Side-chain preferences of a nanobody against a bacterial DUF2867 protein

The target is a bacterial DUF2867 domain-containing protein, or possibly one domain of it: MSAKAPLQIACQQVLQEDSSVFSIQWTDLPLELAQGMTPQRLLEAYLTAIRRLTWGLIQPDQTAEGIAFKLLGCVPLLCFLQPVPEAGGLSLRICGGLLVQRDQCDRGELAFCCEAKPDSFVRVTLRLSDYCPLLLGSQRPSVVRRWLYRLTQATLHRLVTIRFLARLYRQLGGTAKRVQTVQVQVQQGRNT

The starting nanobody, numbered sequentially rather than by an antibody scheme, is: QVQLVESGGGLVQAGGSLRLSCAASGFTVSTVDMYWYRQAPGKEREWVAAIRGPNGETRYADSVKGRFTISRDNAKNTVYLQMNSLKPEDTAVYYCNVDLPDRGGYFQDYWGQGTQVTVSA

In silico complex, binder last:
């Protein structure tokens, strides 16, 4: 990758028809930088980085039951079951937490994926699907609740994920000075 | 829905040139990575060229470097493969490809039907 070309990070974040969240971000890393990258290494890098990227507010805790993202190490905001394999990746199913609608905590997943590309790139992907945030309150949220979610949790997730991918790239030895966000249209829905 | 339609194949003498076209619908070619592959009789499908994302960075397989050029026309939502100095070993069905997430968020390869290129000695 040329030192003058920006690192491109593809992004989409939408509310589905039932107001569940779909968020996908990916970047293609040159193979010489990402040789040996696996979904497990990607997950571990994310867990290591999330505390720093949120200024210590979100602290992951790994237990025998799964993974919890805790506010200041105390309050479980999002809880996930142990990671399970999927094609090309690892999937963490949501099982609870303060930020999840109680009736909808048996759906939703966060996935970490790696895919080799033929032109000597490795695609790394973070996907959050079918997540039902408590801030929206229901599957038919008011305009006020949609704005609150959009300005807070939606913005934070998007920024943290983009910054994680950029940080990963630089930690692997990437030299591009700029990051370019590319909006993609993968899913139908209301952009957040 | 994603559709890719290749055209421009044919019969050409060694040393000749052809330009292949791939008309895309259901997505915008300028925002994603587009690929050309080829499959010779009795061989596995092999990657030939790529044009990447908005910056338009191009990459080529070693067997075609310096002879083939991938490009795109964003207004026509079309990708091209200019093939020069053709050799008999370039004889194959050429396929346009894009790798996009499906409705579940899983990346899937989308292929056209292919266009035959035949290079005579």
């Amino acid at each position: 990758m040329s030192a003058k070309a920006p690192l491109q990070i593809a992004c989409q974040q939408v509310l589905q028809e039932d107001s569940s969240v779909f968020s996908i971000q990916w970047t293609d890393l040159p193979l010489e930088l990402a040789q040996g990258m696996t979904p497990q290494r990607l997950l571990e890098a994310y867990l290591t980085a999330i505390r720093r990227l949120t200024w210590g507010l979100i602290q992951p805790d790994q237990t025998a039951e799964g993974i919890a993202f805790k506010l200041l190490g105390c309050v479980p905001l999002l809880c996930f079951l142990q990671p399970v394999p999927e094609a090309g990746g690892l999937s963490l199913r949501i099982c609870g937490g303060l930020l999840v609608q109680r009736d909808q905590c048996d759906r939703g997943e966060l996935a970490f994926c790696c895919e080799a590309k033929p032109d000597s790139f490795v695609r790394v992907t973070l996907r959050l699907s079918d997540y039902c945030p408590l801030l929206l309150g229901s599957q038919r949220p008011s305009v006020v609740r949609r704005w609150l979610y959009r300005l807070t949790q939606a913005t934070l997730h998007r920024l943290v994920t983009i910054r994680f991918l950029a940080r990963l790239y630089r930690q692997l030895g990437g030299t591009a000075k700029r990051v370019q966000t590319v909006q993609v249209q993968v899913q139908q829905g209301r952009n957040t | 829905q994603v559709q890719l339609v290749e055209s421009g194949g044919g019969l050409v003498q060694a040393g000749g040139s052809l330009r292949l076209s791939c008309a895309a619908s259901g997505f915008t070619v300028s925002t994603v990575d587009m690929y050309w592959y080829r499959q010779a009789p009795g061989k596995e499908r092999e990657w030939v060229a790529a044009i990447r994302g908005p910056n338009g960075e191009t990459r080529y397989a070693d067997s075609v470097k310096g002879r083939f050029t991938i490009s795109r026309d964003n207004a026509k939502n079309t990708v091209y493969l200019q093939m020069n100095s053709l050799k008999p070993e370039d004889t194959a069905v050429y396929y346009c490809n894009v790798d996009l997430p499906d409705r579940g968020g899983y990346f899937q390869d989308y292929w056209g039907q292919g266009t035959q290129v035949t290079v005579s000695a």

All structures and binding effects described here are computed, not measured.

Thr31→Leu is predicted to be a change for the better. Both the old and the new side chain, in CDR1 of the binder, only graze target Val182. A larger nonpolar group plausibly suits a valine neighbour, but the contacts themselves do not explain the gain. This variant becomes the parent, the best design so far, on which further mutations are made.

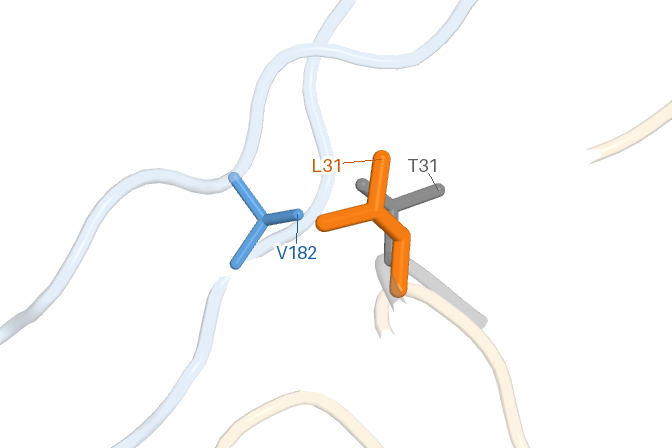
Thr31→Leu beside target Val182, with the old side chain in gray, the new one in orange and the target in blue. These views use one predicted model apiece and draw its polar contacts as dashes; a bond that most other predictions lack is treated as absent in the text.

Against this target, Tyr35→Asp + Tyr106→His is modelled as strongly unfavorable. Tyr35 of CDR1 rests on target Lys117 and Pro118, whereas aspartate gives up that packing and places a negative charge near target Asp119. Binder Ala50 and Arg59 also stop packing against Asp119. In CDR3, His106 lies against target Arg127 as the tyrosine does. Position 35 is thus the likelier cause, although the two mutations are not separated.

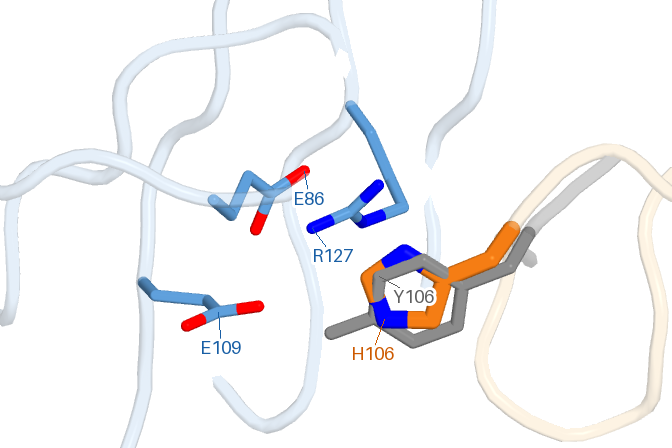
Tyr106→His with target Glu86, Glu109 and Arg127.

When Asp102→Phe + Gly104→Val is introduced into the parent, predicted binding is greatly weakened. Both CDR3 residues are peripheral in the parent: Asp102 brushes target Val186, and Gly104 brushes target Phe22, Arg127 and Gln187. The variant cannot be placed reliably on the target, so crowding or lost loop flexibility remains a conjecture.

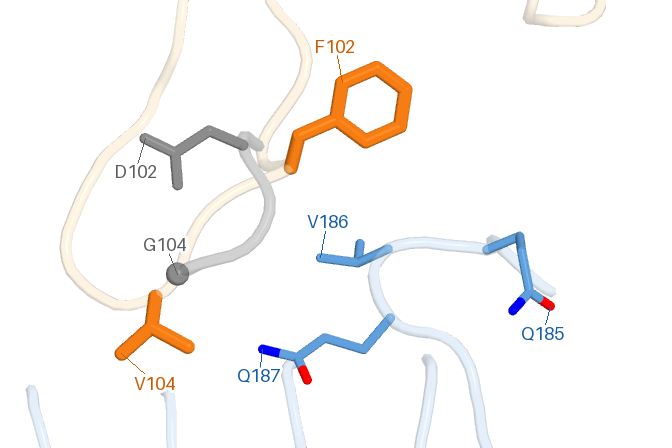
Asp102→Phe + Gly104→Val laid onto the parent's pose, with target Gln185, Val186 and Gln187.

For Arg52→Lys, the prediction is worse binding. Arg52 of CDR2 forms salt bridges with target Asp28 and Asp119 and lies against Asp28 and Phe121. Lysine keeps both bridges and the Phe121 contact but loses the packing on Asp28, which suggests that arginine's broad, flat guanidinium group contributes shape as well as charge.

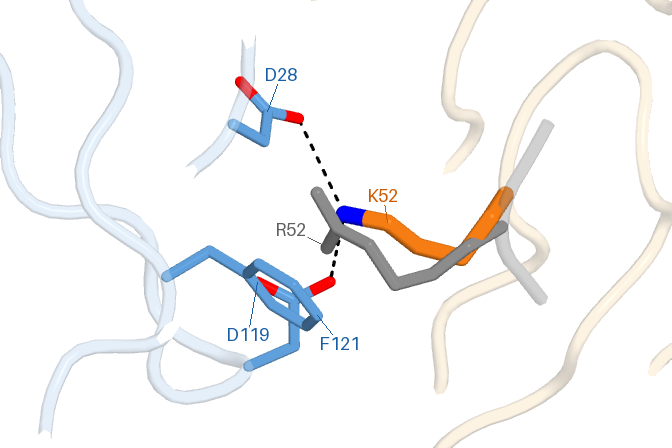
Arg52→Lys with target Asp28, Asp119 and Phe121.

The computed effect of Phe107→Leu is highly unfavorable. The parent's CDR3 ring sits on target Trp26, Arg123 and Thr125, while the variant has no dependable binding mode. Leucine is also hydrophobic, so the site probably needs a flat aromatic surface against the tryptophan and arginine.

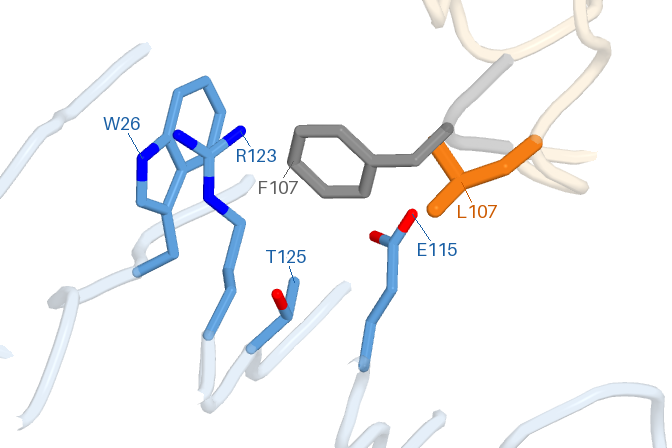
Phe107→Leu with target Trp26, Glu115, Arg123 and Thr125.

With Gly53→Tyr + Asn55→Thr in the parent's CDR2, modelled binding is much weaker. Gly53 scarcely reaches target Gln8, whereas tyrosine covers target Val182 and Val184 and hydrogen-bonds to the backbone of Gln183. Position 55 remains marginal. Elsewhere, binder Tyr106 and Phe107 gain packing on target Glu86 and Ile24, respectively, but binder Ala50 and Arg52 lose theirs on target Asp119 and Asp28. A backbone hydrogen bond between binder Asp99 and target Arg123 also disappears. The new contacts may come at the price of displacing more valuable ones.

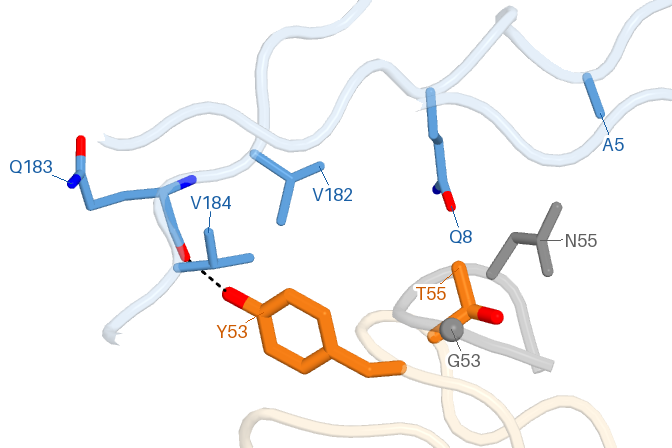
Gly53→Tyr + Asn55→Thr with target Ala5, Gln8, Val182, Gln183 and Val184.

Arg52→Leu is predicted to be far worse, and no trustworthy complex emerges. Leucine cannot replace the salt bridges to target Asp28 and Asp119, and would presumably leave a nonpolar group between two carboxylates.

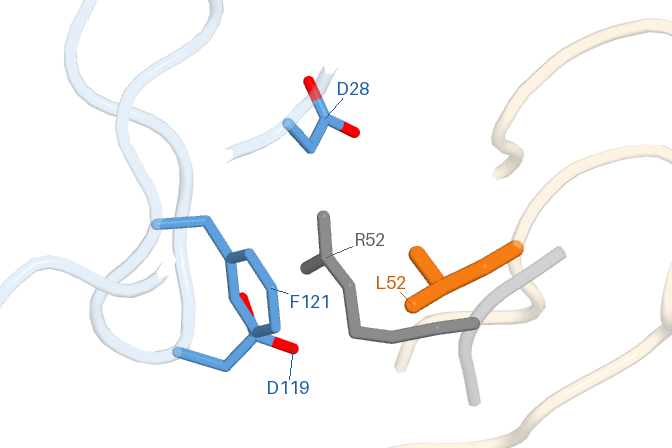
Arg52→Leu with target Asp28, Asp119 and Phe121.

Arg52→Asn is very unfavorable in the model, leaving the binder's placement uncertain. Asparagine is polar but short and neutral, so polarity alone seems insufficient for the two target aspartates. The milder loss with lysine points to a need for both reach and positive charge.

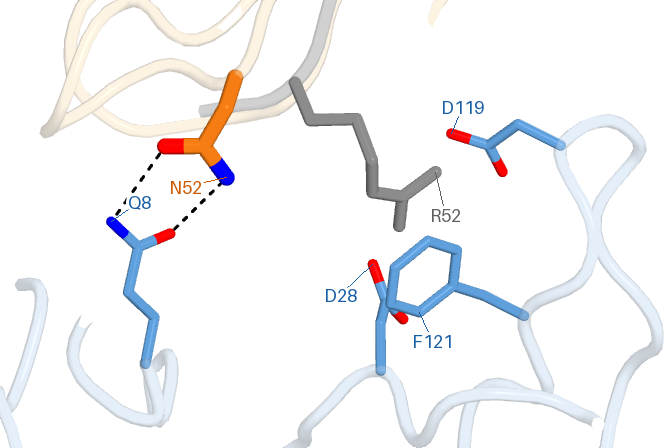
Arg52→Asn with target Gln8, Asp28, Asp119 and Phe121.

When Tyr35→Asn enters the parent, predicted binding falls sharply. Asparagine makes no lasting contact where tyrosine covers target Lys117 and Pro118, and binder Ala50 loses its packing on target Asp119. A new hydrogen bond from binder Tyr106 to target Glu86 does not compensate. Because asparagine is neutral, losing the ring appears costly even without charge repulsion.

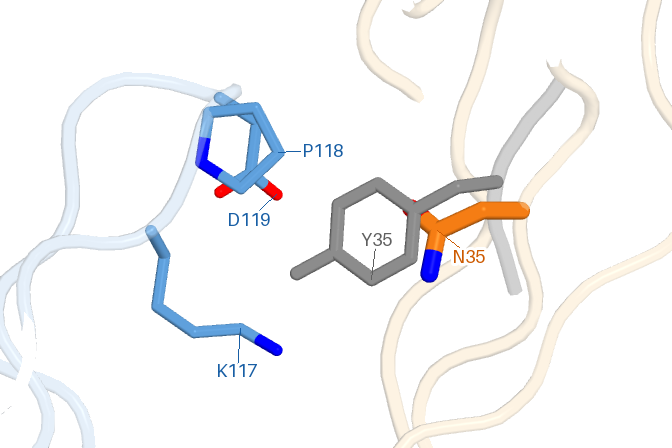
Tyr35→Asn with target Lys117, Pro118 and Asp119.

For Tyr35→Gly + Arg103→Lys, the computed verdict is far worse. Gly35 has no stable contact with the target, while Lys103 in CDR3 preserves the backbone hydrogen bond to target Gln187. Binder Tyr106 again gains a bond to target Glu86. The lysine is not tested alone, but the missing ring is common to all three variants at position 35 and is the simplest explanation.

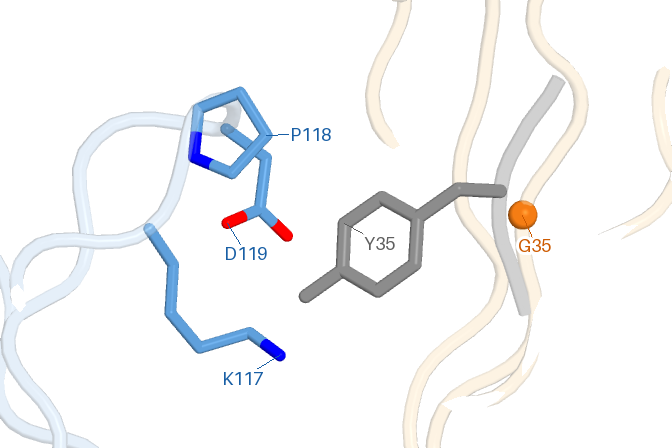
Tyr35→Gly with target Lys117, Pro118 and Asp119.

Tyr106→Phe has a strongly unfavorable predicted effect. Tyrosine leans on target Arg127, and phenylalanine extends this packing to target Ala111, Phe112, Cys113 and Thr125. However, binder Asp99 loses its salt bridge with target Arg123, and binder Arg103 its backbone hydrogen bond to target Gln187. Without its hydroxyl, the ring may settle differently and pull CDR3 away from these polar partners.

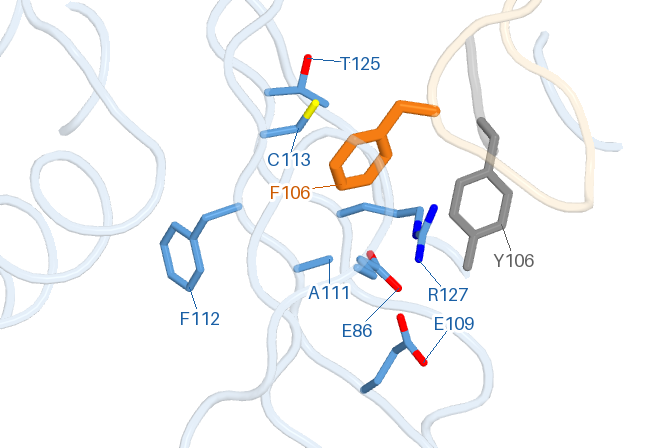
Tyr106→Phe with target residues including Ala111, Phe112, Cys113, Thr125 and Arg127.

Introducing Gly105→Asp into the parent greatly weakens modelled binding. This CDR3 glycine makes a backbone hydrogen bond to target Arg127. Aspartate could in principle pair with that arginine, yet the variant finds no convincing position on the target. The loop may need a conformation, or a close approach, that glycine permits.

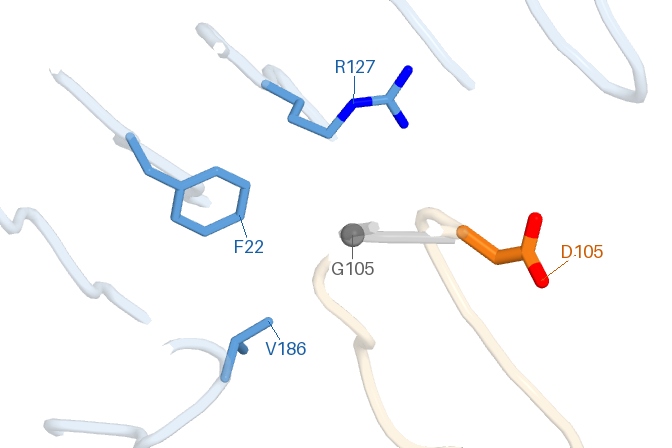
Gly105→Asp laid onto the parent's pose, with target Phe22, Arg127 and Val186.

Asp33→Asn + Tyr106→Arg is predicted to bind better. Asp33 of CDR1 forms a salt bridge with target Arg123 but sits near the like charge of target Asp28. Asparagine gives up the bridge and turns that likely repulsion into a hydrogen bond. Arg106 still rests on target Arg127, despite their shared charge, and adds a salt bridge with target Glu109. Binder Arg52 is no longer close to the positive target Arg123, while binder Asp99 and Gly105 lose their backbone hydrogen bonds to the target. Better charge matching probably outweighs these losses, though neither mutation can be credited alone. Both join Leu31 in the new parent.

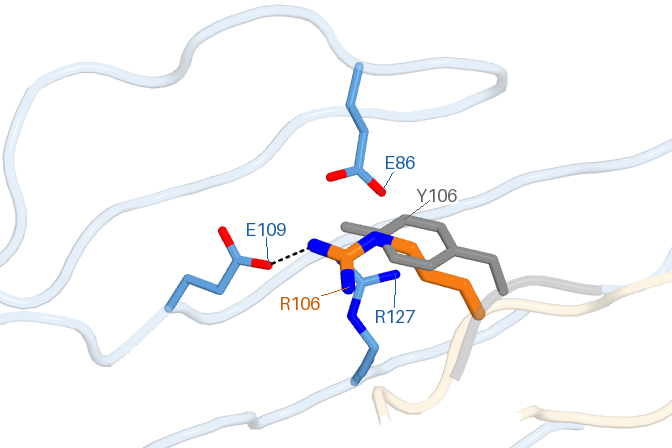
Tyr106→Arg with target Glu86, Glu109 and Arg127.

Gly26→Asn + Asn55→Gln has no clear effect on computed binding. In CDR1, position 26 exchanges a main-chain hydrogen bond with target Gln187 for a glancing contact with Gln188. Binder Asn55 lies against target Gln8 in this parent, whereas glutamine meets target Ala5. These changes may be minor or may offset each other, and the parent is retained.

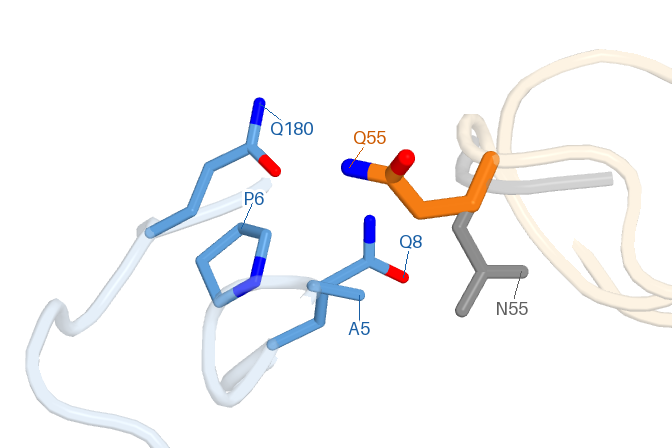
Asn55→Gln with target Ala5, Pro6, Gln8 and Gln180.

When Asp102→Asn is made in the parent, predicted binding is essentially unchanged. Either side chain only skims target Gln188, so the charge here seems to matter little. The mutation is not kept.

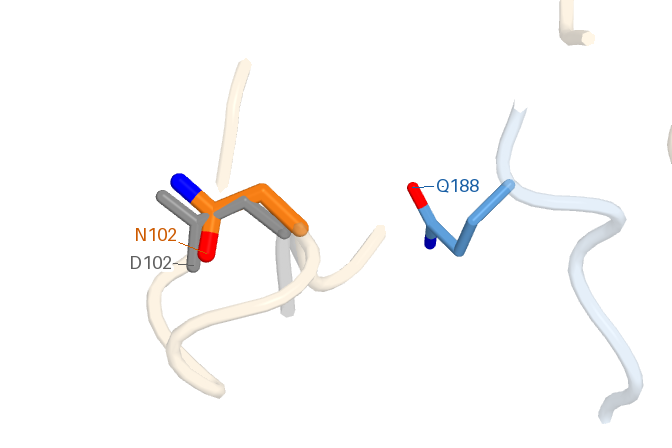
Asp102→Asn beside target Gln188.

For Asn55→Ser, the prediction is no real difference, and the parent stands. The shorter serine reduces the packing on target Gln8 to a light touch, suggesting that this contact contributes little.

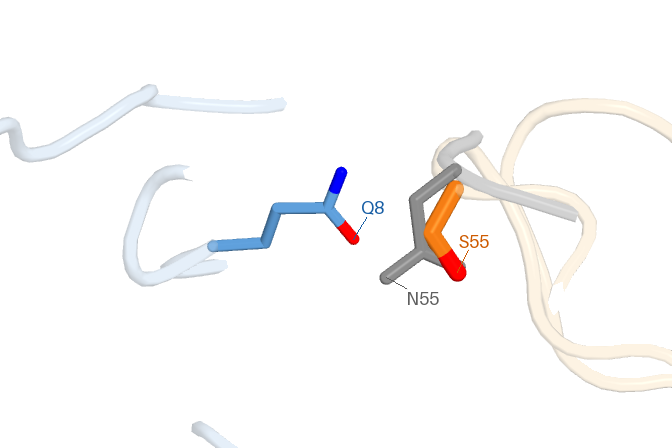
Asn55→Ser beside target Gln8.

The best design overall carries Thr31→Leu + Asp33→Asn + Tyr106→Arg. Its interface is modelled with confidence, and it is predicted to bind far better than the starting nanobody. Its sequence is: QVQLVESGGGLVQAGGSLRLSCAASGFTVSLVNMYWYRQAPGKEREWVAAIRGPNGETRYADSVKGRFTISRDNAKNTVYLQMNSLKPEDTAVYYCNVDLPDRGGRFQDYWGQGTQVTVSA

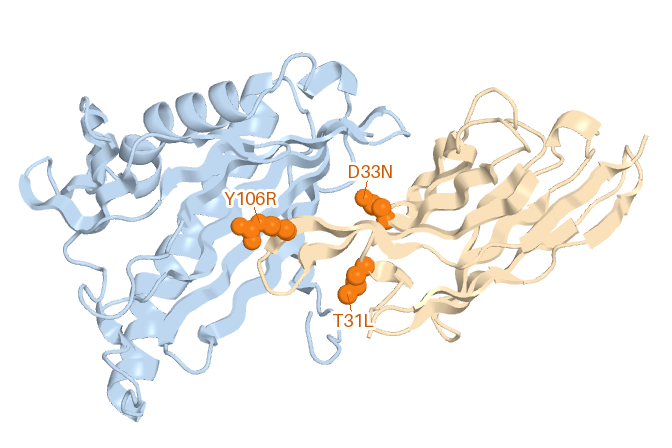
The final complex, with the target in pale blue, the binder in pale orange and the side chains of Leu31, Asn33 and Arg106 as orange spheres.

The predictions favor a binder that keeps three anchors: arginine at 52 between target Asp28 and Asp119, tyrosine at 35 over target Lys117 and Pro118, and phenylalanine at 107 against target Ile24, Trp26, Arg123 and Thr125. Around these, they favor leucine at 31 beside target Val182 and, as a pair, a neutral amide at 33 facing target Asp28 and arginine at 106 reaching target Glu109. Binder positions 55 and 102 tolerate the modest polar exchanges tried.

The predictions disfavor shrinking the anchors, removing the charge at 52 and placing phenylalanine at 106. They also argue for keeping the binder's glycines at 53, 104 and 105, although only the last is tested alone. Added packing is not expected to help where it disrupts the existing salt bridges and contacts around target Asp28, Asp119 and Arg123.